Biochemist: Which surface does this antibody Fv cover on its target, a DUF1822 domain-containing protein from Cyanophyceae?

Structural biologist: Mostly loops, plus a short acidic helix and part of a strand, with carboxylates surrounding exposed hydrophobic side chains. All structures and binding outcomes here are predictions from modelled interfaces, not measurements.

Biochemist: Numbering runs sequentially along each chain. The target is: MSAVTLTDRQIWDELAKLLAPINIDRIATQHLEACNYTIRGYWDSNNKFYEEIALIHPICADLIGRSIGTNLTNNHPNSDWIKLKILLKADLSASKKDLVNDEEDDEIGELTLILDTNLKVIDENWSIDLESPFVIAKIQPN

The starting Fv is: VH: QVQLVQSGGGVVQPGRSLKLSCLASGYTSKLKYMNWVKQRPGRGLEWIGRINFDDGETHYNQDFKDRFTISRDKSKNTLYLQMNSLRPEDTAVYYCARNRKFRFADWGQGTLVTVSS VL: DIQMTQSPSTLSASVGDRVTITCKASENVIYLLSWYQQKPGKAPKLLIYGASKLATGVPSRFSGSGSGTDFTLTISSLQPDDFATYYCGQFSSLPFTFGQGTKVEVK

A model of the two together, with the target as the first chain:
Amino acid sequence: MSAVTLTDRQIWDELAKLLAPINIDRIATQHLEACNYTIRGYWDSNNKFYEEIALIHPICADLIGRSIGTNLTNNHPNSDWIKLKILLKADLSASKKDLVNDEEDDEIGELTLILDTNLKVIDENWSIDLESPFVIAKIQPN
Amino acid sequence: QVQLVQSGGGVVQPGRSLKLSCLASGYTSKLKYMNWVKQRPGRGLEWIGRINFDDGETHYNQDFKDRFTISRDKSKNTLYLQMNSLRPEDTAVYYCARNRKFRFADWGQGTLVTVSS
Amino acid sequence: DIQMTQSPSTLSASVGDRVTITCKASENVIYLLSWYQQKPGKAPKLLIYGASKLATGVPSRFSGSGSGTDFTLTISSLQPDDFATYYCGQFSSLPFTFGQGTKVEVK
């Protein structure tokens, strides 16, 4: 069969193979280091603004979604993109202990990275759990 | 936003058994771990154990493991503490509490258990 | 088991005083330390979690600091509603353990 359908796993398998060499933990760590584990200017789901969000490190990353797309409007260079949805969690392994590792309790939030076809990061989006003990949020001083 | 309502306490003789209940209500779609905490009169807080509401996995403070059993009924959103072979030192207020992201944010009102001959 | 030691056990204070309570863990608990307030006949109430994060609805005169093994709860200007017993609790490992409590009472 030469046609790809939505139920045909061939395209999803090929995307996974293409992206398999990408070390998600390394890409996420490099991005976090580049921003010094700090988000400047963050609007939460209640439209409240935080001047600064600091993420306590070390952080580990799990890929939880991937997608590809293209802009069909006029075939601009770099009209194709790859999206990686990354779950960020506190990395408690270095603390070594009988730590409580409850599912979701160590979650920090999600980082969505947009890559071009050369696998370079060109955009980002954050969704942060402000109730996490591993997140320090600065509210506007006034 | 979970409300915890407790019941089942009372006065019992040493050697008898008692079963405490803790009913969860409100936003209960993901209860996860629910806990029991003991507080003897004029004393501090002592963790008894917990149960995962989804799969029933339990963890106990070693001091309570032999005589106390934690269970739950998912269909009733109810947590239970079965206390066997009760002793005078088990006289206490017993709290249920919900663990959320490394803290006990929601507490029941407490249930008094009195063990006396 | 991680032992939690509070100081002082009892503290006499007046309205308006700055009150400081300390909690020391026998092992590193990172930031996984909470503070609770309890009044007679009532359940404990969460004040602070993650060592320094203020729980919802808790007045800003309460603050927490520390990491690792040494932690502090501060009440910047004591109010009549703040006379109570305070407990720290660690949530880094099982069994979860609490300090013995600090009673803040009227001078």

The first trial pairs VH K101Y in CDR-H3 with VL L94I in CDR-L3. What happens?

Structural biologist: Predicted affinity falls sharply, and no reliable pose emerges. VH K101 originally forms a salt bridge with target D129 and a backbone hydrogen bond to D105, while VL L94 rests on target V100. Losing the charge may matter, but the edits aren't separated.

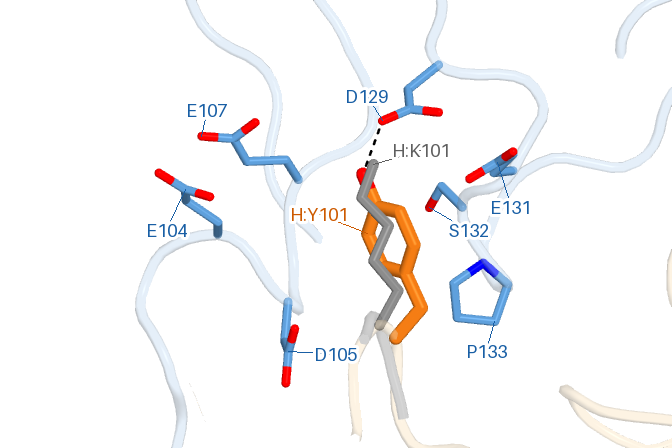
VH K101Y near target D105, D129 and E131, with the old side chain gray, the new one orange and target residues blue. Dashes in these pictures mark polar contacts in a single prediction; only those that persist from model to model count as bonds in the text.

Biochemist: And VH R50K in CDR-H2 with VL S92A in CDR-L3?

Structural biologist: Predicted affinity holds steady. VH 50 loses its salt bridge to target D102, and VL 92 its backbone hydrogen bond to target V100. VL L94 picks up target D98, which may compensate.

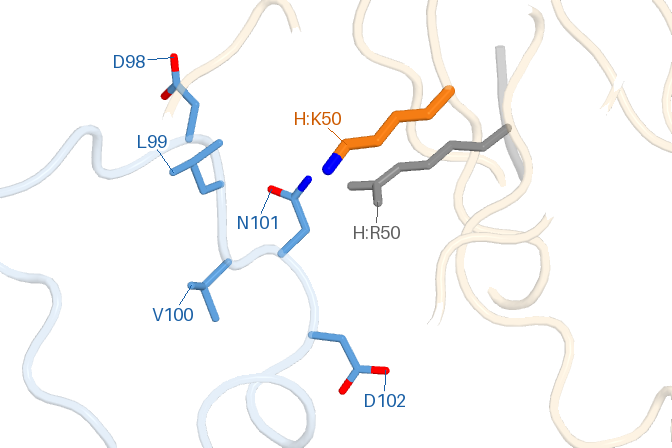
VH R50K beside target D98, L99, N101 and D102.

Biochemist: What about VL L32D in CDR-L1 with VL G50A in CDR-L2?

Structural biologist: The calculation strongly disfavors them and yields no dependable pose. VL L32 normally lies against target P133 and F134, and VL G50 grazes P133. A carboxylate on that hydrophobic patch, or crowding by the methyl, could be responsible.

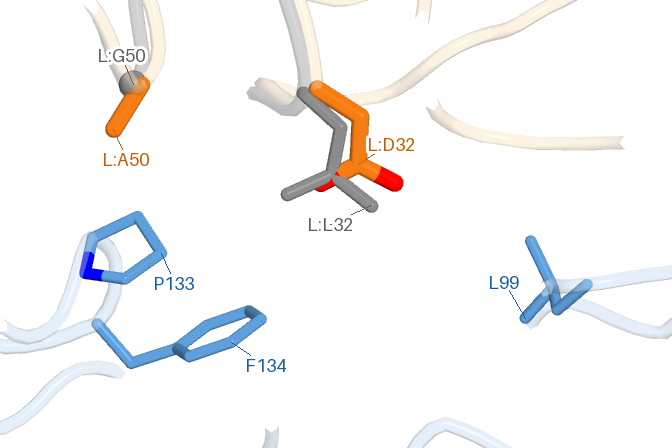
VL L32D and G50A, laid onto the earlier pose, near target L99, P133 and F134.

Biochemist: Next comes VL Y31V, in CDR-L1.

Structural biologist: That is a better predicted binder and becomes the running best. Tyrosine contacts target I56, whereas valine reaches both I56 and F134, so a compact hydrophobic group seems to fit better. VH K30 also gains a salt bridge to target E104, and VH R50 settles against target V100.

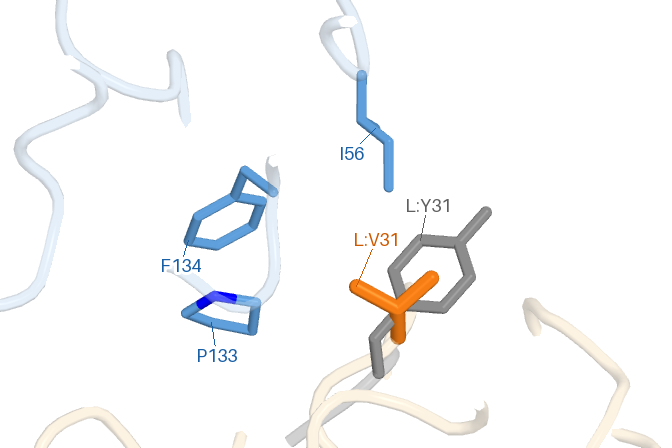
VL Y31V beside target I56, P133 and F134.

Biochemist: How do VL S93N and F96W fare, both in CDR-L3?

Structural biologist: The calculation sees little difference. Serine and asparagine both merely brush the target loop, and neither ring at VL 96 makes a lasting contact, so little seems at stake.

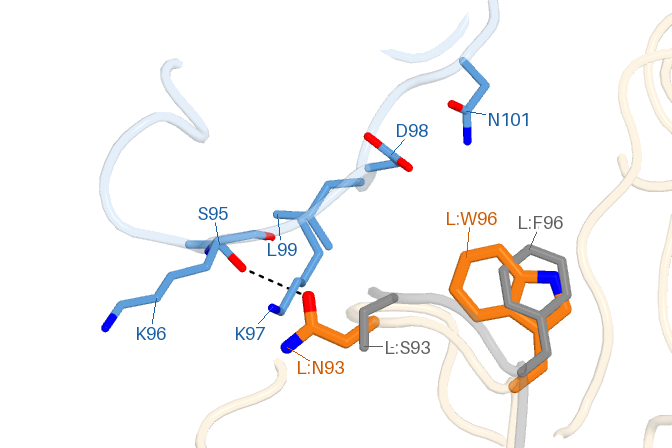
VL S93N and F96W near the target loop from S95 to N101.

Biochemist: Back in CDR-H3, what does VH R100F do?

Structural biologist: The modelled interaction is about as strong as before. A salt bridge to target E131 gives way to a ring resting on that residue. VH R103 gains a hydrogen bond to the E131 backbone and VL Y49 loses one, among other exchanges. The charge appears dispensable.

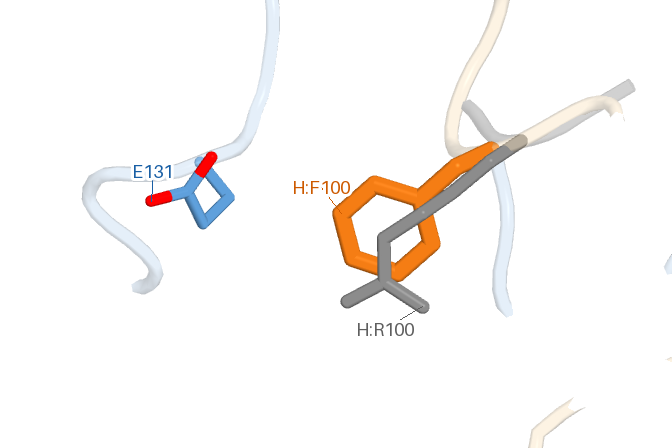
VH R100F beside target E131.

Biochemist: And VL L32K alone?

Structural biologist: It is a far poorer predicted binder, with no trustworthy pose. Leucine's contact with target P133 and F134 seems important, and burying a charge there is probably costly.

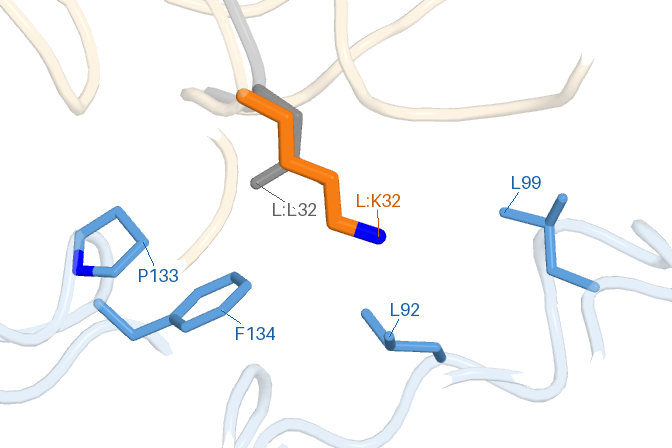
VL L32K near target L92, L99, P133 and F134.

Biochemist: What about VH R100M with VL L32Q?

Structural biologist: Predicted affinity drops steeply. Methionine makes no persistent contact in place of the salt bridge to target E131, and glutamine keeps target F134 but loses P133. I suspect the polar replacement for leucine, though either edit could contribute.

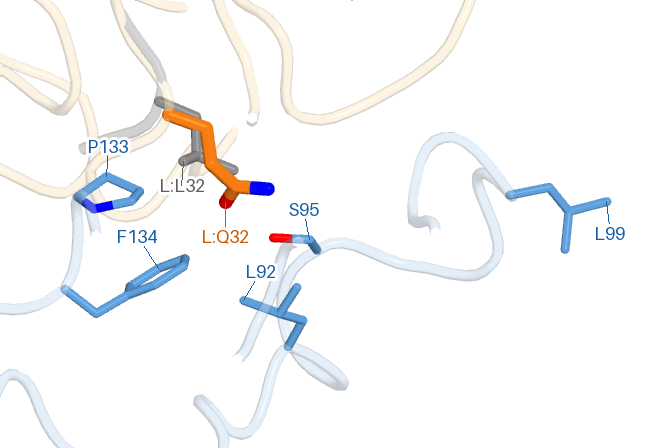
VL L32Q near target L99, P133 and F134.

Biochemist: Then VH Y33N in CDR-H1, with VH R50N?

Structural biologist: Predicted affinity is essentially unchanged. VH N33 hydrogen-bonds to target N101, where tyrosine only skimmed the loop. However, VH 50 leaves target V100 and VL V31 leaves F134, so gains and losses may cancel.

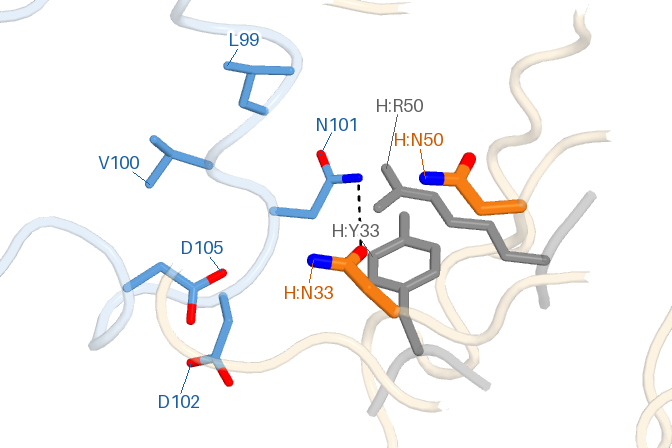
VH Y33N and R50N near target V100, N101 and D102.

Biochemist: This trial combines VH R100Y with VL I30R in CDR-L1.

Structural biologist: The pair is expected to enhance affinity and becomes the running best. Tyrosine replaces the salt bridge to target E131 with a hydrogen bond. Arginine reaches the backbone of target D91, whereas isoleucine hardly met the target. VL K53 also gains contact with target I136. Both new side chains offer donors to target oxygens, but neither can take sole credit.

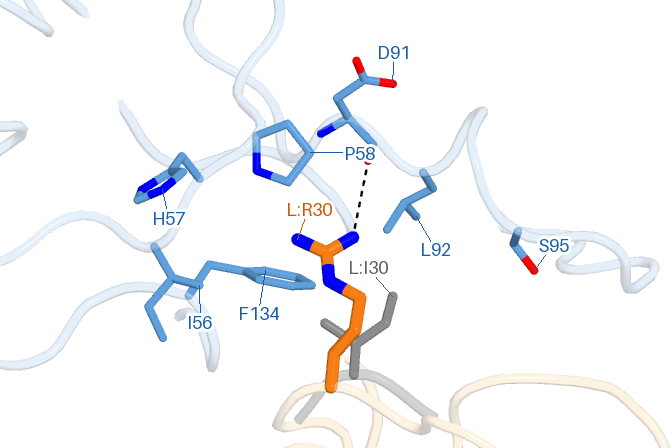
VL I30R near target P58, D91, L92 and S95.

Biochemist: What does VH K101N do on that background?

Structural biologist: The modelled interaction gets much weaker. Lysine pairs with target D129 and lies along E131, while the short, neutral asparagine makes only glancing contacts. This acidic patch seems to need reach and positive charge, consistent with the earlier tyrosine result.

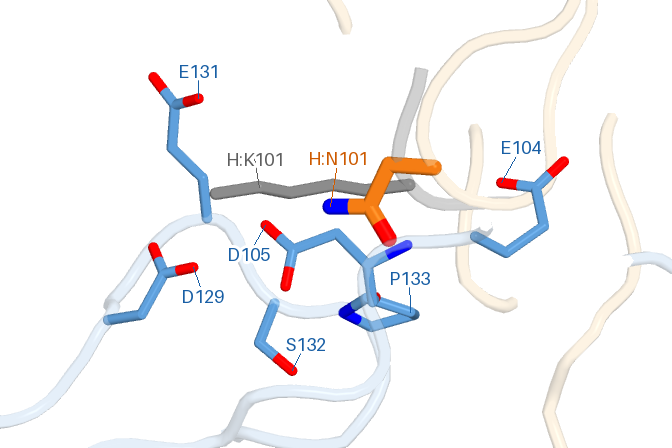
VH K101N near target D105, D129 and E131.

Biochemist: And VH F102I in CDR-H3 with VL L32F?

Structural biologist: They are expected to reduce affinity greatly, and the pose becomes uncertain. VH F102 nestles among target L92, L99, N101, D105, P133 and F134, sharing the last two with VL L32. Both replacements are hydrophobic, so shape is the likely problem, at either position or both.

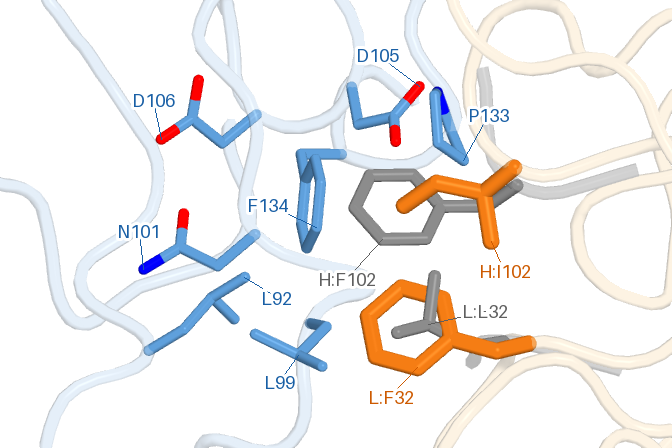
VH F102I and VL L32F near target L99, D105, P133 and F134.

Biochemist: How about VH F102Y with VL S92L?

Structural biologist: Predicted affinity rises, making this the running best. Tyrosine keeps the ring against target D105, P133 and F134 and adds hydrogen bonds to K96 and D106. Leucine lies against target S95 and K96, where serine made little contact. Either the hydroxyl or the added bulk could explain the gain.

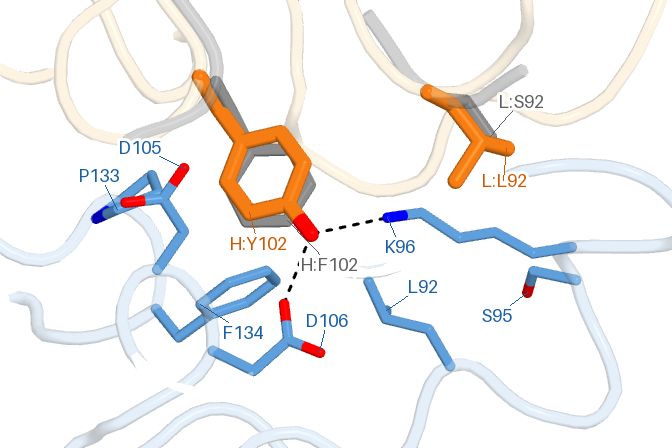
VH F102Y and VL S92L near target S95, K96, D106 and F134.

Biochemist: Suppose VH Y100F comes with VH Y102R?

Structural biologist: The calculation has no clear preference, so the tyrosines stay. Phenylalanine still rests on target E131, without the hydrogen bond. Arginine keeps target P133 and forms a salt bridge with D106, but loses F134. New salt bridges from VH K32 to target E104 and VH R103 to target E131 may offset the losses.

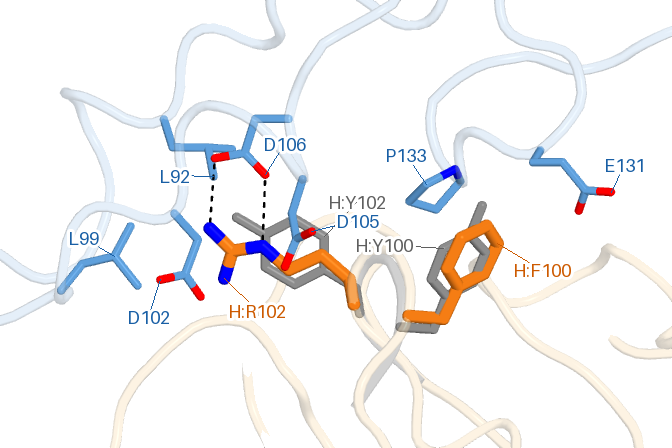
VH Y102R and Y100F near target D106, E131 and P133.

Biochemist: And VL G50V alone?

Structural biologist: It is heavily disfavored by the calculation. Valine presses on target P133, which glycine only grazes, and the pose shifts. VH Y100 and K101 lose close contact with target E131, and VH Y102 with P133. There seems to be little room here, which also fits the trial containing alanine.

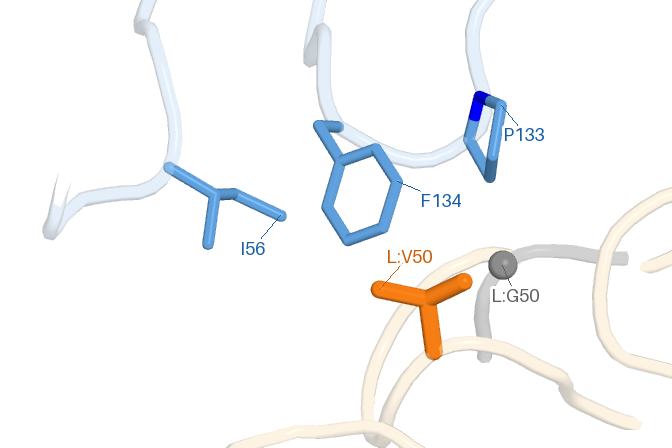
VL G50V beside target I56, P133 and F134.

Biochemist: Which design is best overall?

Structural biologist: The one carrying VH R100Y and F102Y with VL I30R, Y31V and S92L. It is a far better predicted binder than the start, with a confidently modelled interface: VH: QVQLVQSGGGVVQPGRSLKLSCLASGYTSKLKYMNWVKQRPGRGLEWIGRINFDDGETHYNQDFKDRFTISRDKSKNTLYLQMNSLRPEDTAVYYCARNYKYRFADWGQGTLVTVSS VL: DIQMTQSPSTLSASVGDRVTITCKASENVRVLLSWYQQKPGKAPKLLIYGASKLATGVPSRFSGSGSGTDFTLTISSLQPDDFATYYCGQFLSLPFTFGQGTKVEVK

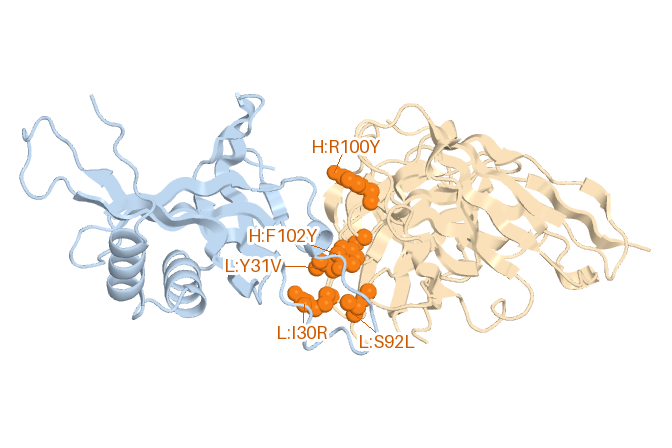
The final complex, with the target pale blue, the binder pale orange and side chains that differ from the start as orange spheres.

Biochemist: So what does this target want?

Structural biologist: The predictions favor a closely fitted hydrophobic center around target I56, P133 and F134, with valine at VL 31, leucine at VL 32 and glycine leaving space at VL 50. At VH 102 they favor tyrosine, which covers that patch and reaches target D106, although arginine is tolerated alongside VH F100.

Around the center, they favor lysine at VH 101 for target D129, and accept an aromatic ring or arginine at VH 100 for target E131. VL R30 and L92 extend the interface, though each arrives with another edit. VL K53 hydrogen-bonds to the target backbone but is never varied.

They argue against charge, and probably polarity, at VL 32, bulk at VL 50, and removing the positive charge at VH 101.